Redesigning a nanobody against glucosidase 2 subunit beta-like

The target was glucosidase 2 subunit beta-like from Euteleostomi, possibly a single domain of it.

Target sequence: MLFCTLTVLAAEETRDDYRLTEKHLYQIKEDIRKLEEELSMDFGPHHEFVFMHRECYEITNEYVYKICPFHKVTQKSKQGGMETLLGVWGSWAGSEENKYSMMKFEDGAPCWQGPYRSVQVKLLCGEQTAVMSSAEPSHCEYLFELQTPAACNQPAPALKHEEL

Starting nanobody, numbered sequentially along the chain: QVQLVESGGGLVQAGGSLKVSCAASGRALSELNTAWFRQAPGKEREFVSGISDSGYTFYADSVKGRFTISRDNTKNTVSLQMDSLKPEDTAVYYCAAVPPDESSTPDPDDMSYWGQGTQVTVSS

Here is the predicted structure of the unmutated complex.
Amino acid sequence: MLFCTLTVLAAEETRDDYRLTEKHLYQIKEDIRKLEEELSMDFGPHHEFVFMHRECYEITNEYVYKICPFHKVTQKSKQGGMETLLGVWGSWAGSEENKYSMMKFEDGAPCWQGPYRSVQVKLLCGEQTAVMSSAEPSHCEYLFELQTPAACNQPAPALKHEEL
Amino acid sequence: QVQLVESGGGLVQAGGSLKVSCAASGRALSELNTAWFRQAPGKEREFVSGISDSGYTFYADSVKGRFTISRDNTKNTVSLQMDSLKPEDTAVYYCAAVPPDESSTPDPDDMSYWGQGTQVTVSS
């Protein structure tokens, strides 16, 4: 008679690295999810906008505004202090003709008697990447104009002429 | 560190006009949401009018069209022009302010700074 005695079960129990493996698996799954998020970012059909990733562009007006494409937009007092979140990267929100003409950032800080803060960034063709203007055309809805060489070659939709 | 001081209250006949002002020190009102509240005897403090840090204005329904809020950034003051005053407008008027990222509503309990109030009395 075999006294399995749990020699097999003890081997399975000494393989109780299952719990460590489960923690490791969870971490791997989170790492994969994060990487898939980054890989799903739309930097343009030819990756024209990838150079903006992890870059920030500033304009000073009523506040110091900081626009970080694909990340967030913030403002702070010209005297310094804490930043107020105006929006987190949402999506490209341009026209049907050119979706890359506008960036949308949403879910900013709460707004007094208004919606949560949000931002639109209008992209314009220019020789250098720079923020050219800032405005708040509706309460807590901000509009910036950002010029960039990456916006110079956005063609009209190919509905007119497909190429090989 | 922020101090608010109201002025301009007084006695006025119904249908008349009055302007109350709120002077701030310690911080620019252009970096705060500022509101006027009022409290009549035996009543809760109620919102009257507000102006956001960026200059958007808000009014309670009971005062729309009669009251106008404005801000002078040079003097660091917020003013409330009250026209077509009614006896129901009789109250102590309070200036209050809050940083723009701390509240989504002009609730008295959410205000960070308060003035001492100024009496407005509208006689029949």
């Amino acid at each position: 008679m075999l006294f399995c005695t749990l020699t097999v079960l003890a081997a399975e129990e000494t393989r109780d690295d299952y719990r460590l493996t489960e923690k490791h698996l969870y971490q791997i799954k989170e790492d994969i999810r994060k990487l898939e998020e980054e890989l799903s970012m739309d930097f343009g059909p030819h990756h024209e906008f990838v150079f903006m990733h992890r870059e920030c562009y500033e304009i000073t007006n009523e506040y110091v505004y900081k626009i970080c494409p694909f990340h967030k937009v913030t403002q702070k007092s010209k005297q310094g202090g804490m930043e107020t979140l105006l929006g987190v990267w949402g999506s490209w929100a341009g026209s049907e003709e050119n979706k890359y003409s506008m960036m949308k950032f949403e879910d900013g800080a709460p707004c007094w008697q208004g919606p949560y803060r949000s931002v639109q960034v209008k992209l314009l063709c220019g020789e250098q990447t720079a923020v050219m203007s800032s405005a708040e055309p509706s309460h807590c809805e901000y509009l910036f104009e950002l010029q960039t060489p990456a916006a110079c070659n956005q063609p009209a939709p190919a509905l007119k002429h497909e190429e090989l | 560190q922020v101090q608010l001081v109201e002025s301009g209250g007084g006695l006025v006949q119904a249908g008349g006009s009055l302007k109350v002002s709120c002077a701030a020190s310690g911080r620019a009102l252009s970096e705060l949401n500022t509101a006027w509240f009022r409290q009549a005897p035996g009543k809760e403090r109620e919102f009257v009018s507000g102006i956001s840090d960026s200059g958007y204005t808000f009014y309670a329904d009971s005062v729309k069209g009669r009251f106008t809020i404005s801000r002078d950034n040079t003097k660091n003051t917020v003013s409330l022009q009250m026209d077509s005053l009614k006896p129901e407008d009789t109250a102590v008027y309070y200036c209050a302010a809050v940083p723009p990222d701390e509240s989504s509503t002009p609730d008295p309990d959410d205000m960070s700074y308060w003035g001492q109030g100024t009496q407005v009395t509208v006689s029949s």

Every structure and binding outcome described here came from computation, not from experiment.

The first trial, E31S/Y56R, was predicted to diminish binding sharply. In the starting nanobody, Glu31 of CDR1 lay against target Tyr63 and hydrogen-bonded to target Ser77. Tyr56 of CDR2 bonded to the target backbone at Glu136 and Pro137 and rested against Ser138 and His139. The variant could not be placed reliably, so neither substitution could be singled out, and the starting design remained the current lead.

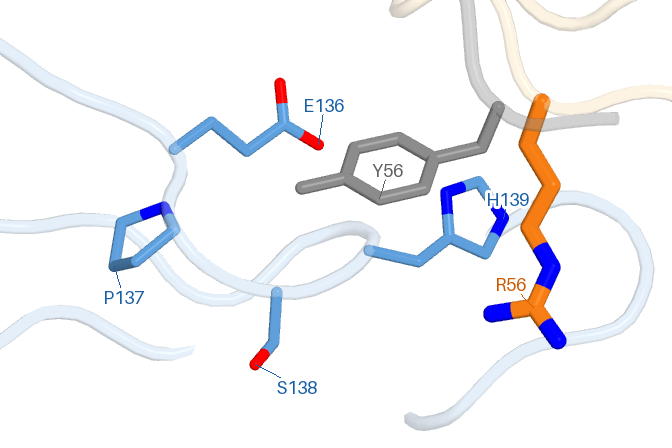
Y56R is shown near target Glu136, Pro137 and His139, with the old side chain gray, the new one orange and target residues blue. In every panel, a dashed line is a polar contact in that particular model; the text counts only contacts that most of the models share.

In the second trial, P100I/S104Y in CDR3 was predicted to boost binding and became the current lead. Pro100 had only grazed target Pro110 and Arg117, whereas Ile100 settled against target Thr84. Binder Tyr104 kept the serine's backbone hydrogen bond to target Gln113 and added packing against target Pro110 and Cys111. Either larger side chain may have helped by burying more surface.

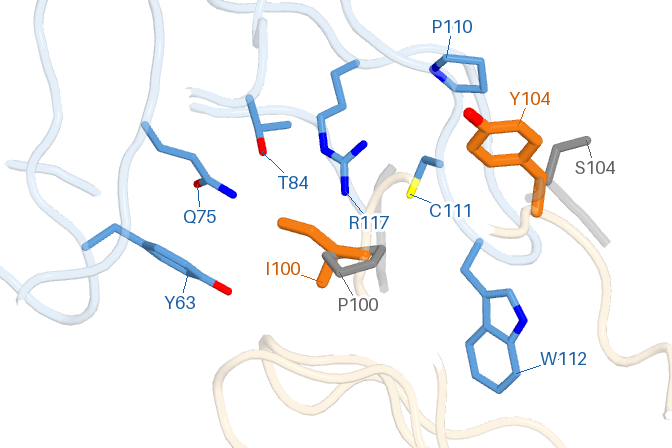
S104Y and P100I are shown with target Thr84, Pro110, Cys111 and Arg117.

F58Y/S103G made the nanobody far less likely to bind, by the model, and was dropped. Phe58 of CDR2 had nestled against target Trp112, Gln113 and His139, while Ser103 of CDR3 brushed the same tryptophan. No dependable pose emerged. An added hydroxyl may have been hard to accommodate, or glycine may have loosened the loop.

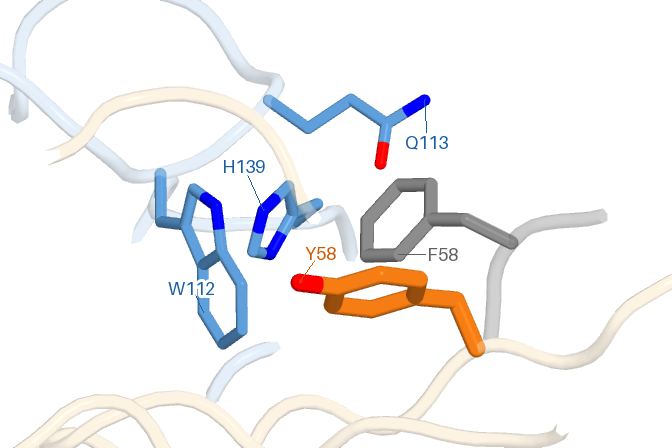
F58Y is shown beside target Trp112, Gln113 and His139.

The fourth trial, E31H/S52L/P106M, was predicted to diminish binding greatly. In the current lead, Glu31 bonded to target Ser77, Ser52 of CDR2 skimmed target Trp112 and His139, and Pro106 of CDR3 met target Gln113. The variant's placement was uncertain, leaving a lost hydrogen bond, crowding by leucine and a floppier CDR3 as possible causes.

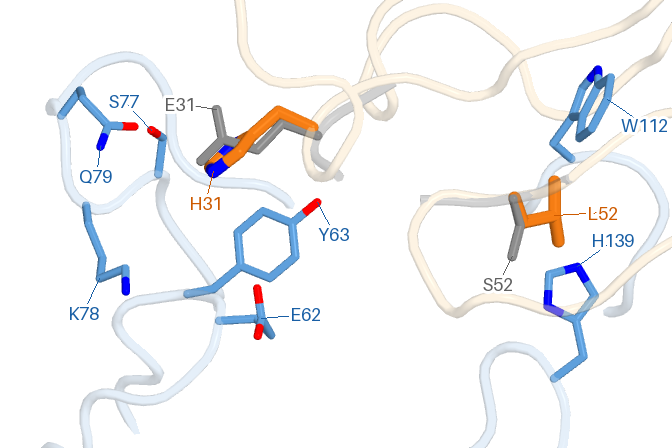
E31H and S52L are overlaid on the current lead's pose near target Tyr63, Ser77, Trp112 and His139.

With N33I/Y56H/I100E, the model judged binding much less likely. The substitutions altered all three binder loops, where Asn33 had touched target Trp112, Tyr56 the target stretch from Glu136 to His139, and Ile100 target Thr84. Without a trustworthy complex, their effects could not be separated.

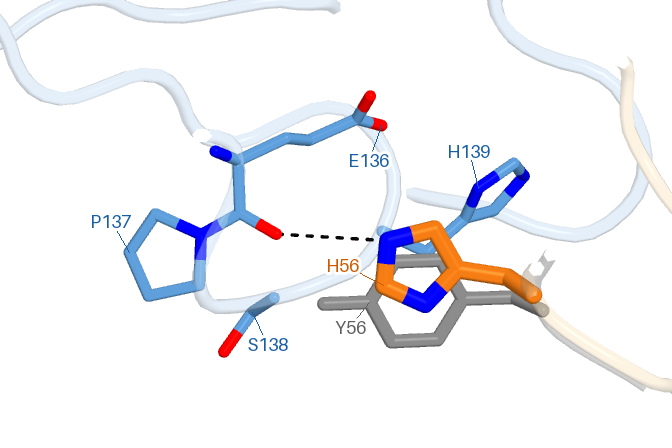
Y56H is shown with target Glu136, Pro137, Ser138 and His139.

The sixth trial, N33G/S52N/Y104L, was also predicted to diminish binding steeply. Glycine removed the binder side chain that had met target Trp112, asparagine enlarged Ser52 nearby, and leucine replaced the ring lying on target Pro110 and Cys111. The new contacts could not be assigned with confidence, and the current lead stood.

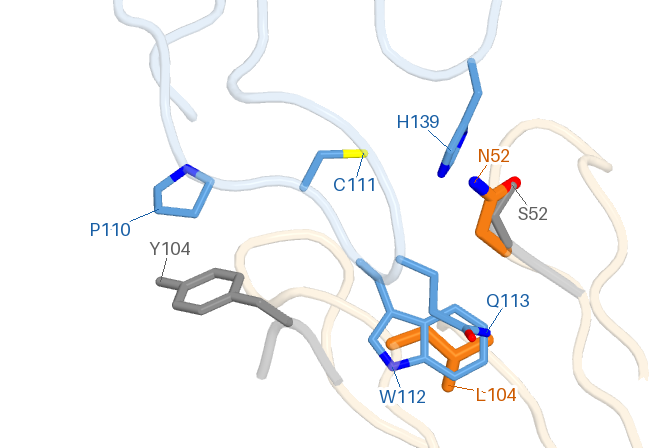
Y104L and S52N are overlaid on the current lead's pose beside target Pro110, Cys111, Trp112 and His139.

D53Y/I100P left the nanobody less likely to bind, by the model. In CDR2, Asp53 had hydrogen-bonded to target Tyr63, while Tyr53 leaned on that ring and bonded to target Tyr142. The restored Pro100 gave up the contact with target Thr84, and binder Glu31 lost its packing against target Tyr63. These losses may have outweighed the tyrosine's new contacts.

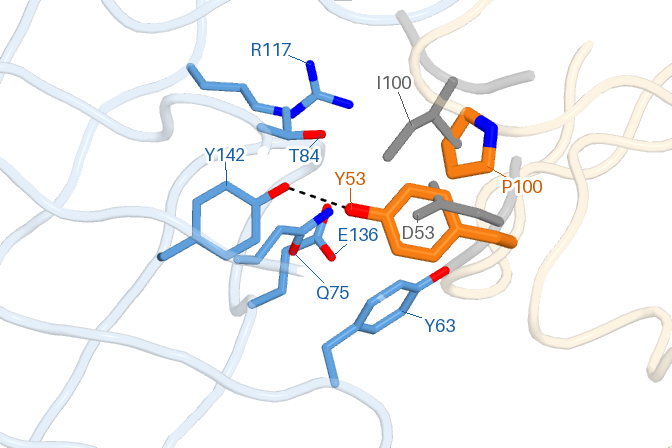
D53Y and I100P are shown with target Tyr63, Thr84, Arg117 and Tyr142.

The eighth trial, D53Y/S54D/I100P, was predicted to diminish binding severely and gave no reliable pose. It differed from the preceding variant only by S54D, which implicated the aspartate in the further decline. Binder Ser54 had hydrogen-bonded to target Glu136, so a negative charge here probably repelled that carboxylate.

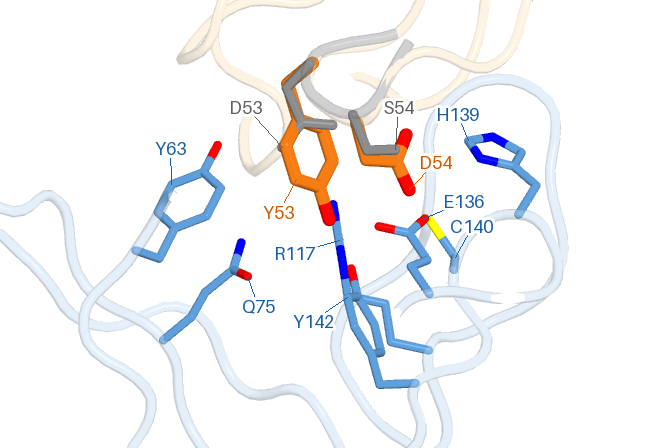
S54D and D53Y are overlaid on the current lead's pose near target Tyr63, Glu136 and Tyr142.

By the model, Y56K/F58L/V98I was far less likely to bind than the current lead. It removed two CDR2 rings that had touched target His139, and enlarged Val98, a CDR3 residue with no consistent target contact. Lost aromatic packing was a plausible cause, but the complex was too uncertain to confirm it.

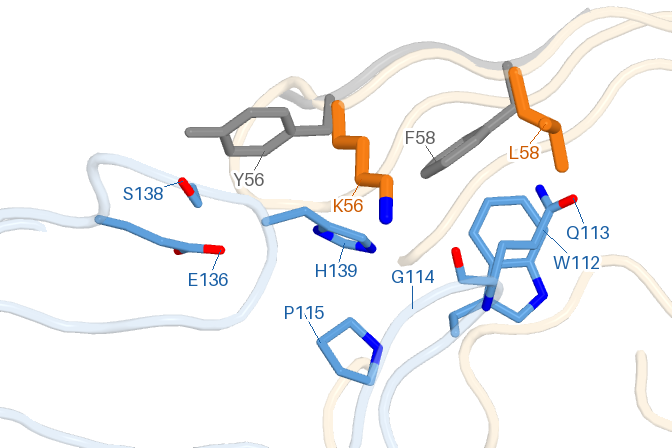
Y56K and F58L are overlaid on the current lead's pose with target Trp112, Gln113, Glu136 and His139.

The tenth trial, S54K/Y104S/T105S, was predicted to boost binding, and all three substitutions were carried forward. Where Ser54 had offered a hydrogen bond to target Glu136, Lys54 formed salt bridges with target Glu62 and Glu136, lay along Tyr63 and bonded to Tyr65. Binder Ser104 and Ser105 preserved the backbone bonds to target Gln113 and Trp112, although the packing of Tyr104 was gone. Elsewhere, binder Phe47 reached target Trp112, and the Ile100 backbone bonded to target Arg117. A positive charge suiting this acidic patch would fit both this result and that of S54D, though lysine was not tested alone.

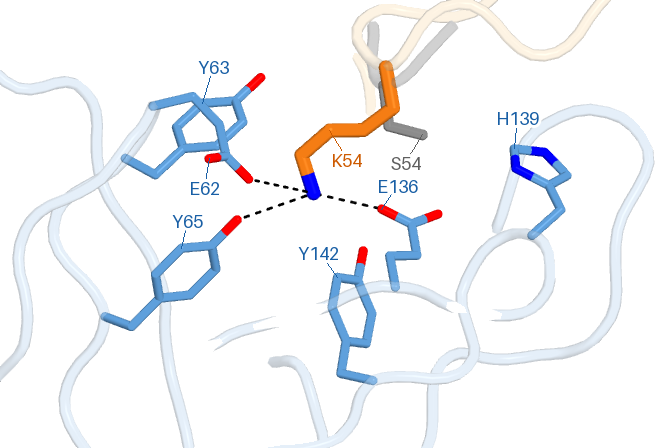
S54K is shown among target Glu62, Tyr63, Tyr65 and Glu136.

Next, T34F/G50V/Y56Q was predicted to diminish binding heavily. Binder Thr34 and Gly50 had been in marginal contact with target Trp112, so there may have been little room for bulkier residues. Glutamine also removed the binder ring resting on target Glu136, Ser138 and His139. No convincing pose was available to test either explanation.

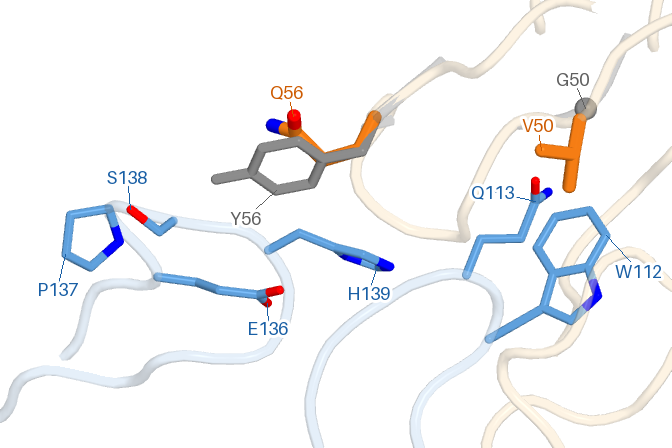
Y56Q and G50V are overlaid on the current lead's pose near target Trp112, Glu136 and His139.

The twelfth trial, A35I/I100F/S105Y, made binding much less likely in the model. Ile35 of CDR1 touched target Trp112 as alanine had, but binder Phe100 and Tyr105 lost the backbone bonds to target Arg117 and Trp112, respectively. Binder Glu31 also lost its bond to target Ser77. The larger side chains seemingly shifted the interface, and new contacts, including a backbone bond from binder Tyr59 to target Gln113, did not compensate.

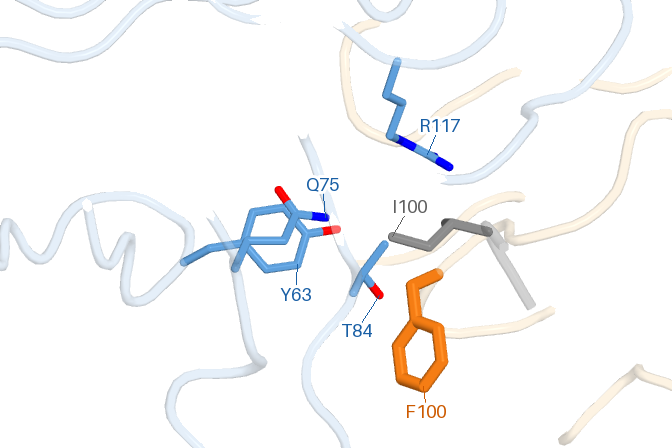
I100F is shown with target Tyr63, Gln75, Thr84 and Arg117.

F58L/P99D/E102R was predicted to boost binding and became the current lead. Binder Leu58 retained the packing against target Trp112 and Gln113, but not His139. In CDR3, position 99 had no lasting target contact before or after, and Arg102 only grazed target Pro110, where glutamate had made no steady contact. Binder Phe47 left target Trp112, and binder Tyr56 lost its bond to the target backbone. The contacts did not explain the gain.

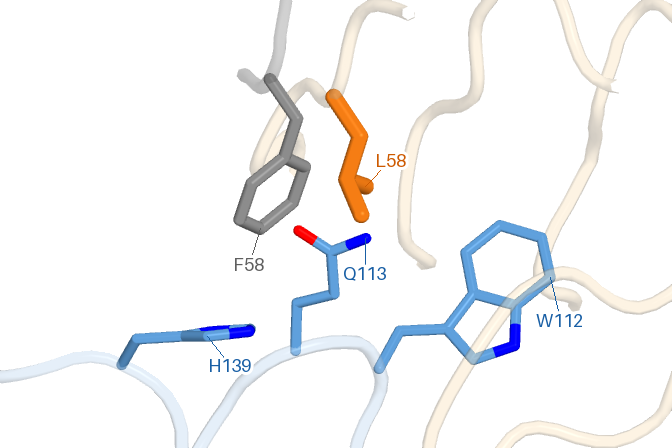
F58L is shown beside target Trp112, Gln113 and His139.

In the fourteenth trial, K54T/L58F/I100P was far less likely to bind, by the model. Binder Thr54 hydrogen-bonded to target Glu136 but lacked the lysine's salt bridges and its bond to target Tyr65. Binder Phe58 regained target His139, and Pro100 kept the backbone bond to target Arg117. Losing the positive charge was the most evident explanation, although the other substitutions may have contributed.

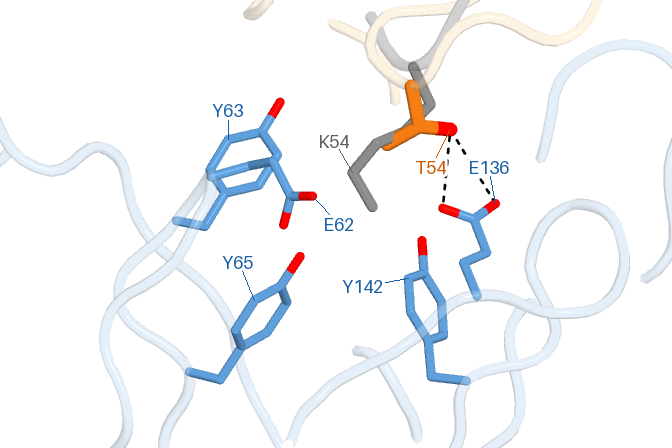
K54T is shown with target Glu62, Tyr63, Tyr65 and Glu136.

D101E/R102E in CDR3 was predicted to diminish binding markedly. Glu101 lay against target Thr84 as aspartate had, and Glu102 lost only a glancing contact with target Pro110. Such small differences did not account for the drop, though the loop's more negative charge may have mattered.

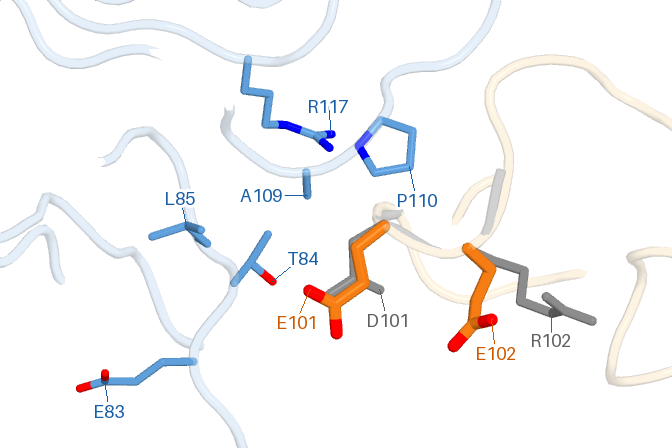
D101E and R102E are shown near target Glu83, Thr84, Pro110 and Arg117.

The best design came from the thirteenth trial and carried S54K/F58L/P99D/P100I/E102R/T105S. Its interface was modelled with confidence, and it was predicted to be far more likely to bind than the starting nanobody.

Final sequence: QVQLVESGGGLVQAGGSLKVSCAASGRALSELNTAWFRQAPGKEREFVSGISDKGYTLYADSVKGRFTISRDNTKNTVSLQMDSLKPEDTAVYYCAAVDIDRSSSPDPDDMSYWGQGTQVTVSS

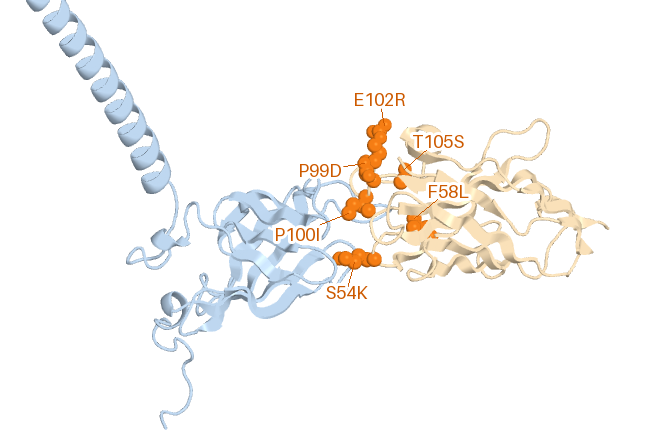
The final complex is shown with the target pale blue, the binder pale orange and side chains that differ from the start as orange spheres.

The predictions favored a long, positively charged side chain at binder position 54, reaching target Glu62 and Glu136. They also favored surrounding target Trp112 with modestly sized or aliphatic side chains, supplied by binder Asn33, Ala35, Leu58, Val98, Pro106 and Met111. CDR3 held target Arg117, Gln113 and Trp112 through backbone bonds at positions 100, 104 and 105, with isoleucine preferred at the first and serine sufficient at the others. Binder Asp99 and Arg102 accompanied a gain, for unclear reasons.

The favored designs kept binder Glu31 and Asp53 as hydrogen-bond partners for target Ser77 and Tyr63, Tyr56 against target His139, and Asp101 against target Thr84. The predictions weighed against an acid at binder position 54, replacing Tyr56, adding bulk at positions 34, 35, 50 or 52, and placing aromatic rings at 100 or 105. Apart from the acid at 54, these cautions rested on combined substitutions and remained tentative for any single position.